The target was the PCI domain of RPN3, a regulatory subunit of the 26S proteasome from Saccharomyces cerevisiae. Its site lay mainly along the helix that begins the domain, where tyrosines and aliphatic side chains sit among basic ones.

Target sequence: ARYFFYLSKINAIQLDYSTANEYIIAAIRKAPHNSKSLGFLQQSNKLHCCIQLLMGDIPELSFFHQSNMQKSLLPYYHLTKAVKLGDLKKFTSTITKYKQLLLKDDTYQLCVRLRSNVIKTGIRIISLTYKKISLRDICLKLNLDSEQTVEYMVSRAIRDGVIEAKINHEDGFIETTELLN

Starting minibinder, 63 residues: SRIRREYDALSGDDKSLLKIPLDIVSDYRRGAFEDDSEDEREDLYRIAISLMRKNGWMPFLNN

Helix 2 of the binder lay against target Tyr6, Lys9, Ile10 and Ile13, reached Gln109, and formed salt bridges with Arg2 and Asp106. The following loop covered the target's first residues, and helix 3 met target Tyr3, Tyr6 and Ile10. All structures and outcomes here were computed, and binding was never measured. Each mutant was built on and compared with the reference, the best design up to that point.

The first mutant was S16A+E34P+D43E. Binder Ser16 had rested on target Gln109, Glu34 in the loop had no lasting partner, and Asp43 in helix 3 had hydrogen-bonded to target Tyr3. Predicted binding was essentially unchanged, so the starting design remained the reference. Glu43 kept the hydrogen bond, while Ala16 and Pro34 only grazed the target. New loop contacts may have offset the loss of the salt bridge between binder Asp27 and target Arg2.

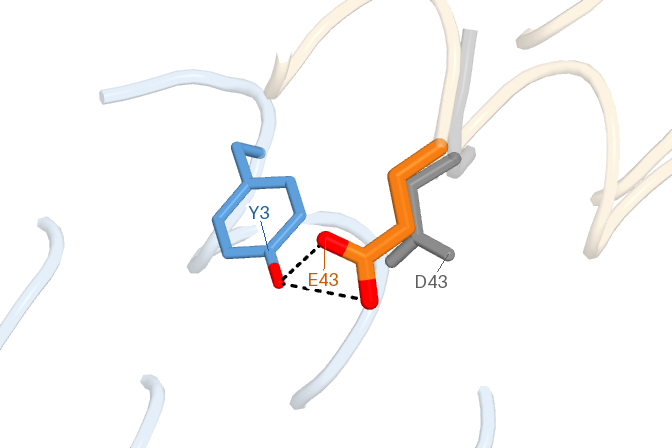
D43E beside target Tyr3, with the old side chain gray, the new one orange and the target blue. The close-ups each come from a single predicted structure, whose polar contacts are dashed; a bond that most other predictions lack is treated as absent in the text.

D23W replaced a helix 2 aspartate that lay against target Tyr6, close to the like charge of target Asp106. Predicted affinity fell. The tryptophan still met Tyr6, but binder Ser16 and Lys19 lost their packing against target Gln109 and Asp106. Its bulk may have cost more than relieving the repulsion gained.

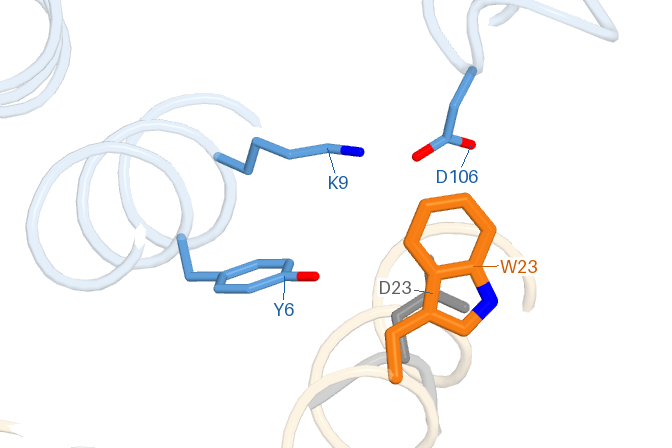
D23W with target Tyr6, Lys9 and Asp106.

In helix 3, E40I changed a glutamate that leaned on target Tyr3. By the model, this mutant was far less likely to bind. Ile40 still touched Tyr3, yet binder Asp27 lost its salt bridge and binder Asp36 its hydrogen bond to the backbone of target Ala1. A branched, nonpolar side chain here may have shifted the neighboring polar groups.

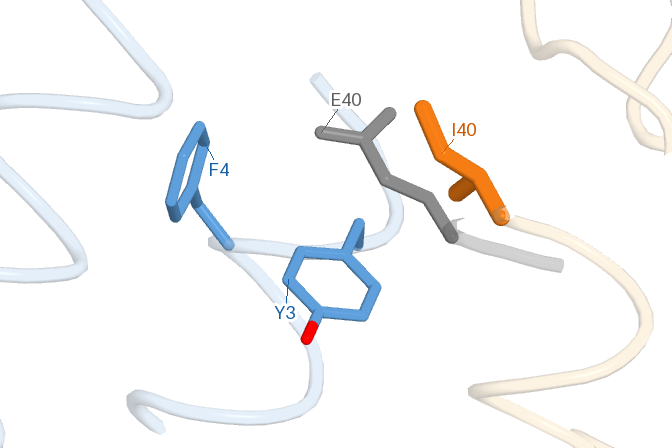
E40I with target Tyr3 and Phe4.

Next came G12L+D23E+D36Q. Binder Gly12 had skimmed target Gln109, Asp23 had met target Tyr6, and Asp36 in the loop had hydrogen-bonded to the backbone of target Ala1 and Tyr3. Predicted binding was reduced. Leu12 reached target Tyr108 and Gln109, and Glu23 hydrogen-bonded to Tyr6, but Gln36 merely lay against target Arg2. Losing the backbone bonds, along with the binder's Asp27 salt bridge, plausibly outweighed the gains.

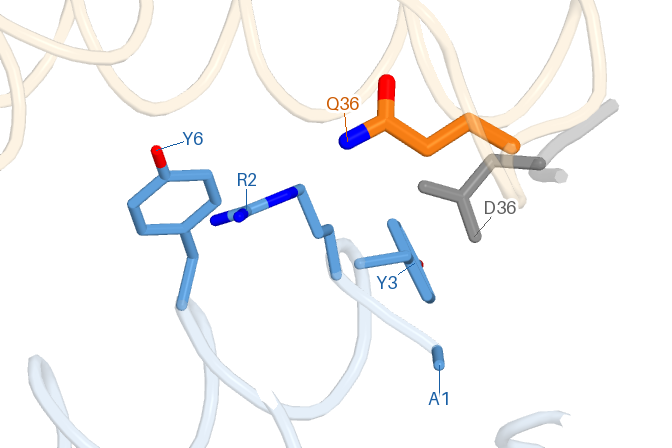
D36Q with target Ala1, Arg2, Tyr3 and Tyr6.

D43V put valine in place of the helix 3 aspartate that hydrogen-bonded to target Tyr3. The replacement was predicted to destabilize the complex severely, and the binder could no longer be placed reliably. A valine side chain cannot form hydrogen bonds and is poorly suited to helices, and either property could have mattered.

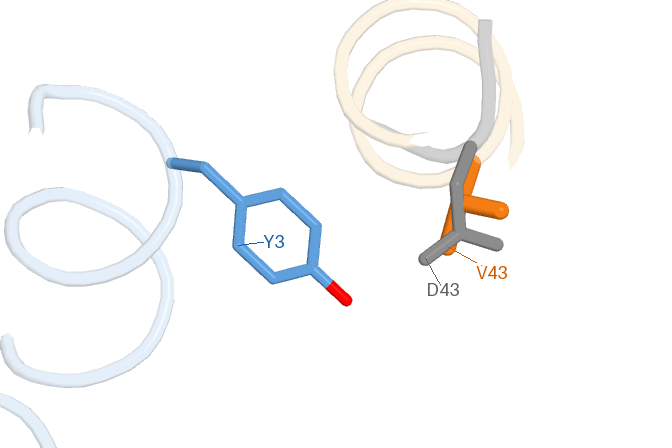
D43V with target Tyr3.

D43E, now alone, lengthened that same partner of target Tyr3 by one methylene group. Predicted binding improved, and this mutant became the reference. Glu43 preserved the hydrogen bond and packing, while neighboring binder Leu44 gained contact with target Leu7. The extra reach may have let helix 3 settle better, a benefit that the accompanying replacements apparently masked in the first mutant.

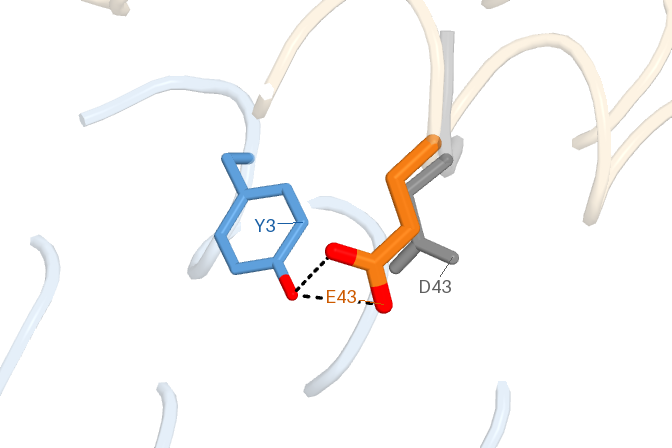
D43E with target Tyr3.

I20V trimmed a helix 2 isoleucine that sat against target Lys9 and Ile10. Predicted affinity held about level, and the reference was kept. Valine reached both residues, suggesting that the missing methyl group had contributed little.

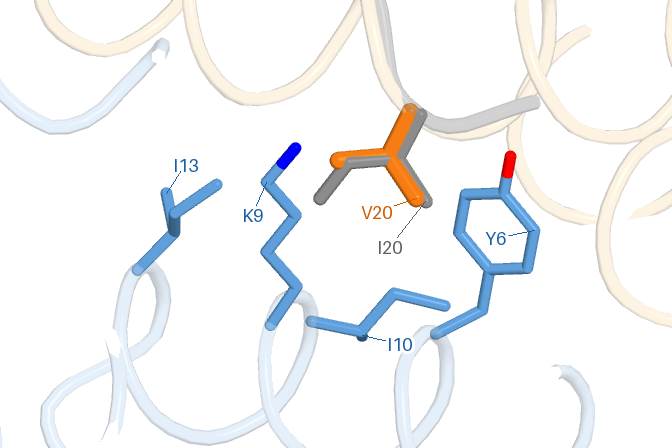
I20V with target Tyr6, Lys9, Ile10 and Ile13.

I24Y+F33E+L44V altered three hydrophobic binder residues: Ile24 on target Tyr6, Phe33 on target Arg2, and Leu44 among target Tyr3, Tyr6 and Leu7. Predicted affinity fell steeply, and no dependable arrangement of the complex emerged. Enlarging one side chain, charging another and shortening the third probably spoiled the fit around the tyrosines, though their effects could not be separated.

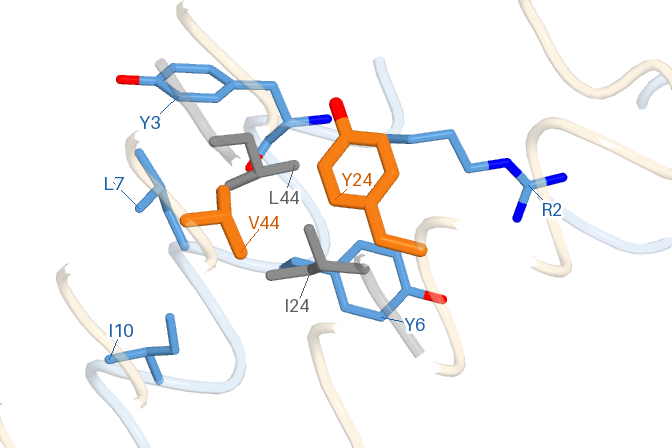
L44V and I24Y with target Arg2, Tyr3, Tyr6, Leu7 and Ile10.

I20M+D36L+I47Y spanned both contacting helices and the loop. Binder Ile20 had touched target Lys9 and Ile10, Asp36 had held the backbone of target Ala1 and Arg2, and Ile47 had brushed target Leu7 and Ile10. Predicted binding was greatly reduced. The binder's position was too uncertain to read contacts from, but leucine could not have supplied the aspartate's hydrogen bonds, and the tyrosine may have crowded the interface.

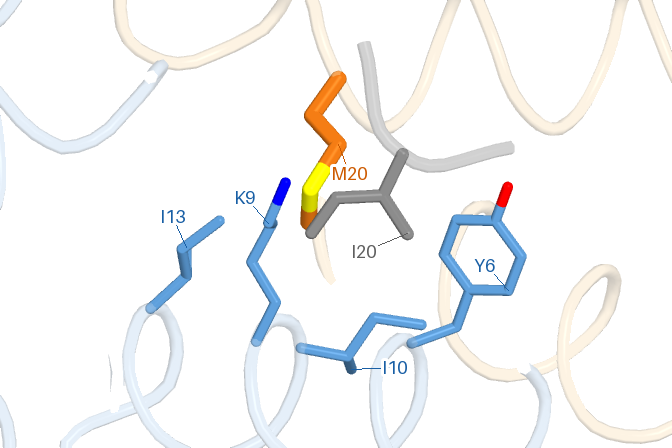
I20M with target Tyr6, Lys9, Ile10 and Ile13.

P21L replaced a proline within helix 2 that had made no consistent contact with the target. Predicted affinity rose, and the replacement joined D43E in the reference. Leu21 settled on target Ile10 and binder Asp13 gained a hydrogen bond to target Gln109, although binder Leu17 and Ile20 came away from target Ile13 and Ile10, respectively. Proline lacks the amide hydrogen used in helical hydrogen bonding, so leucine may have steadied the helix as well as adding nonpolar contact.

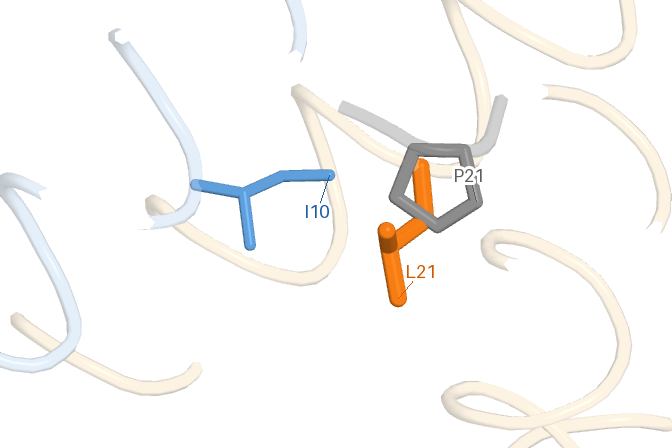
P21L with target Ile10.

D27M+A32E+D35Y centered on the loop and the end of helix 2. Binder Asp27 had paired with target Arg2 and hydrogen-bonded to target Tyr6, the backbone of binder Ala32 had bonded to Arg2, and Asp35 had touched target Pro32. The model made this mutant less likely to bind. Glu32 formed its own salt bridge to Arg2 and Tyr35 stayed on Pro32, but Met27 offered only packing, and binder Phe33 lost its contacts. The new ion pair apparently could not make up for these losses.

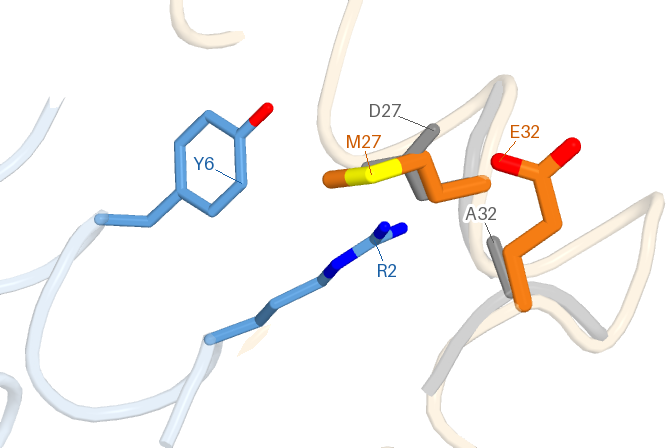
D27M and A32E with target Arg2 and Tyr6.

K19R exchanged the helix 2 lysine, salt-bridged to target Asp106, for another basic residue. Predicted binding was slightly reduced. Arginine kept both the bridge and the packing, so the contacts did not explain the small decline.

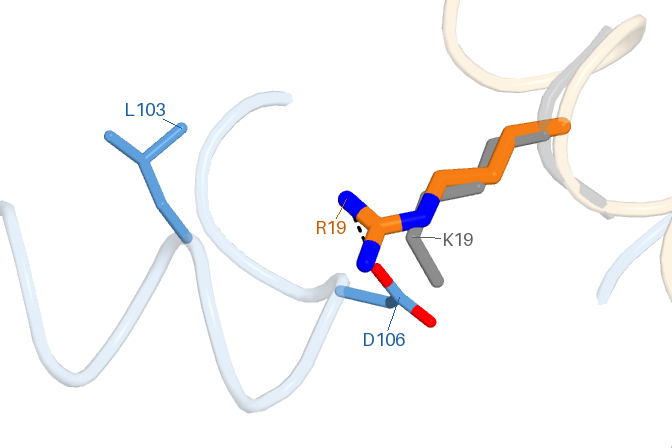
K19R with target Leu103 and Asp106.

I20E+D36M+L51V changed binder Ile20 beside target Lys9, Asp36 on the backbone of the target's first three residues, and Leu51 on target Ile10. A large fall in predicted affinity followed. Glu20 formed a salt bridge with Lys9, Met36 lay against target Arg2, Tyr3 and Tyr6, and Val51 moved to target Gln14. However, the backbone hydrogen bonds vanished, as did the bridge from binder Lys19 to target Asp106, suggesting that the original polar anchors were worth more than the new contacts.

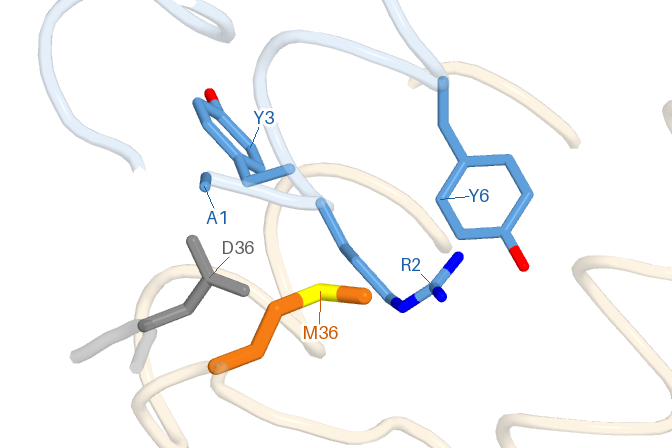
D36M with target Ala1, Arg2, Tyr3 and Tyr6.

In D8N+G12D+F33D, binder Asp8 of helix 1 had no regular partner, Gly12 had grazed target Gln109, and Phe33 had covered target Arg2 and Tyr6. Predicted binding was about the same, and the reference stood. Asn8 and Asp33 made no lasting contact, but Asp12 met Gln109 and binder Asp35 hydrogen-bonded to the backbone of target Ala1. Either these gains compensated for the ring, or it had mattered less than its position suggested.

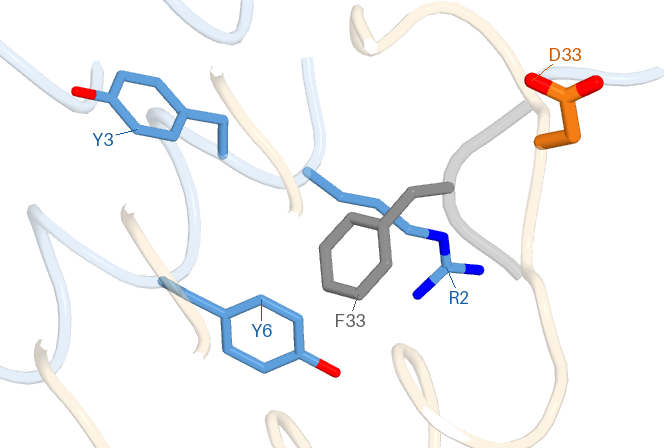
F33D with target Arg2, Tyr3 and Tyr6.

S26A+E43H+L44I involved binder Ser26, which had not engaged the target, Glu43, hydrogen-bonded to target Tyr3, and Leu44, nestled among target Tyr3, Tyr6 and Leu7. The combination was predicted to stabilize the complex and became the reference. His43 and Ile44 kept their predecessors' contacts, Ala26 stayed clear, and binder Ala32 gained packing against target Arg2. Alanine may have firmed up helix 2, or the fit near Tyr3 may have improved, but no single replacement could be credited.

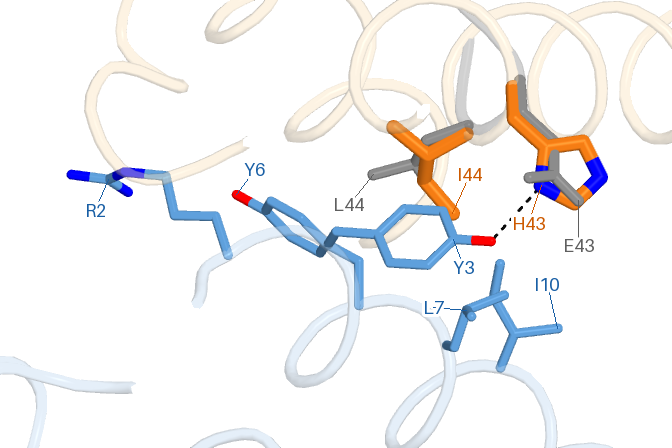
L44I and E43H with target Arg2, Tyr3, Tyr6, Leu7 and Ile10.

A9K added a charge in helix 1, where the alanine had no stable target contact. By the model, binding was about as likely as before, and the replacement was not retained. The lysine also found no partner, presumably because it lay too far from the site.

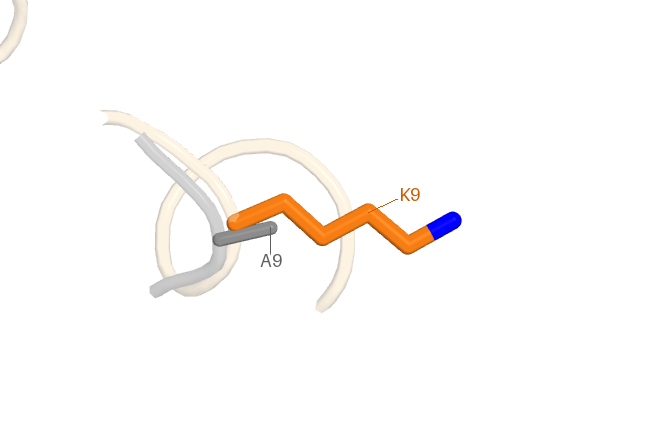
A9K, with no target residue near enough to be drawn.

A9K+R30S+H43D repeated that replacement, removed binder Arg30 from beside the like-charged target Arg2, and returned the histidine bonded to target Tyr3 to aspartate. Predicted affinity barely moved, leaving the reference in place. Asp43 maintained the hydrogen bond, and neither the new lysine nor Ser30 engaged the target. Histidine thus seemed dispensable in this setting, and easing the repulsion brought no net gain.

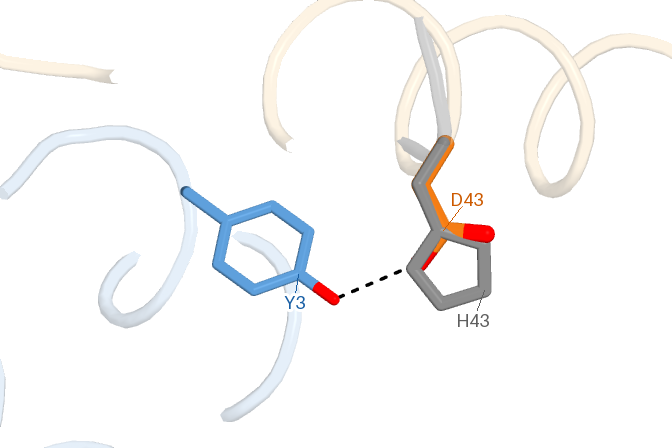
H43D with target Tyr3.

K19H placed histidine where lysine had formed the salt bridge to target Asp106. Predicted binding was effectively unchanged, and the reference kept its lysine. His19 hydrogen-bonded to Asp106, while binder Glu34 gained a salt bridge with target Lys36, which together may have balanced the lost ion pair.

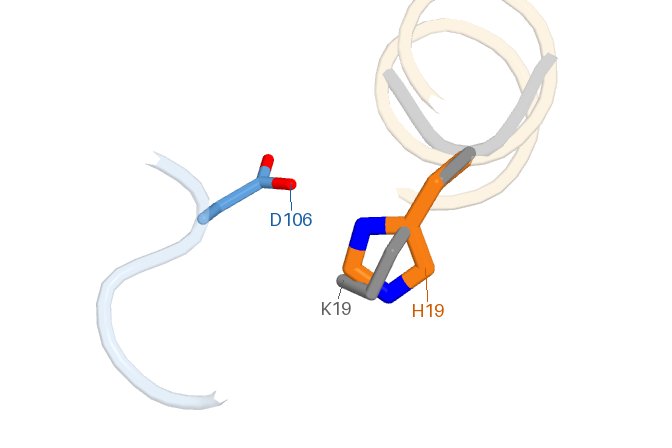
K19H with target Asp106.

F33D+E40W+I47N replaced binder Phe33 on target Arg2 and Tyr6, Glu40 on target Tyr3, and Ile47 at the fringe of target Leu7 and Ile10. This mutant was much less likely to bind, according to the model, which gave no trustworthy placement for it. Since F33D had been tolerated in another combination, the bulky tryptophan or the polar asparagine seemed the likelier cause.

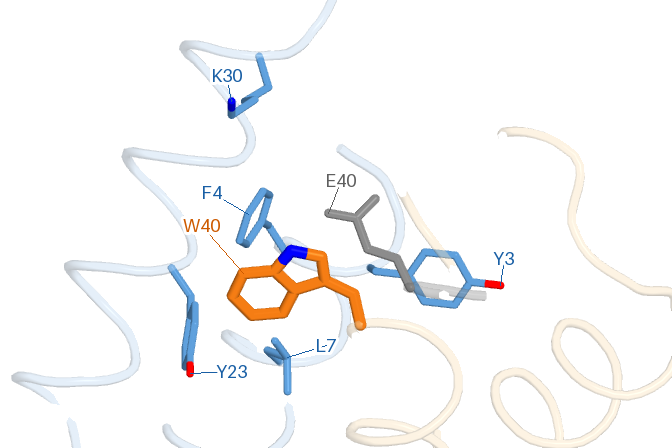
E40W with target Tyr3, Phe4, Leu7, Tyr23 and Lys30.

The best design overall therefore differed from the start by P21L+S26A+D43H+L44I. Its predicted binding was greatly improved over the starting design, and its interface was modelled with confidence.

Final sequence: SRIRREYDALSGDDKSLLKILLDIVADYRRGAFEDDSEDEREHIYRIAISLMRKNGWMPFLNN

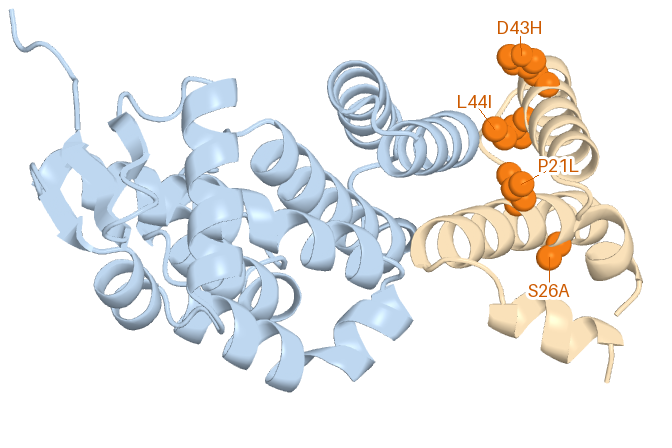
The whole final complex, with the target pale blue, the binder pale orange and the side chains that differ from the start as orange spheres.

Taken together, the predictions favored a nonpolar face against target Tyr3, Tyr6, Leu7, Lys9 and Ile10. On the binder, this meant isoleucine or valine at position 20, leucine rather than proline at 21, isoleucine at 24, leucine or isoleucine at 44, and leucine at 51. Binder Phe33 added packing but was replaceable in one combination.

Around that face, they favored polar partners. Binder position 43 suited a side chain able to hydrogen-bond to target Tyr3, whether aspartate, glutamate or histidine, with glutamate ahead of aspartate in the direct comparison. Binder Asp27 served target Arg2 and Tyr6, binder Asp36 held the backbone at the start of the target helix, and binder Asp13 met target Gln109 and Arg113. Opposite target Asp106, lysine or histidine at position 19 did slightly better than arginine.

The predictions argued against valine at binder position 43, isoleucine in place of Glu40, and tryptophan at 23. Every mutant lacking Asp27 or Asp36 also had lower predicted affinity, though each carried other replacements. Wherever those aspartates were given up, added packing or a new salt bridge failed to restore predicted binding.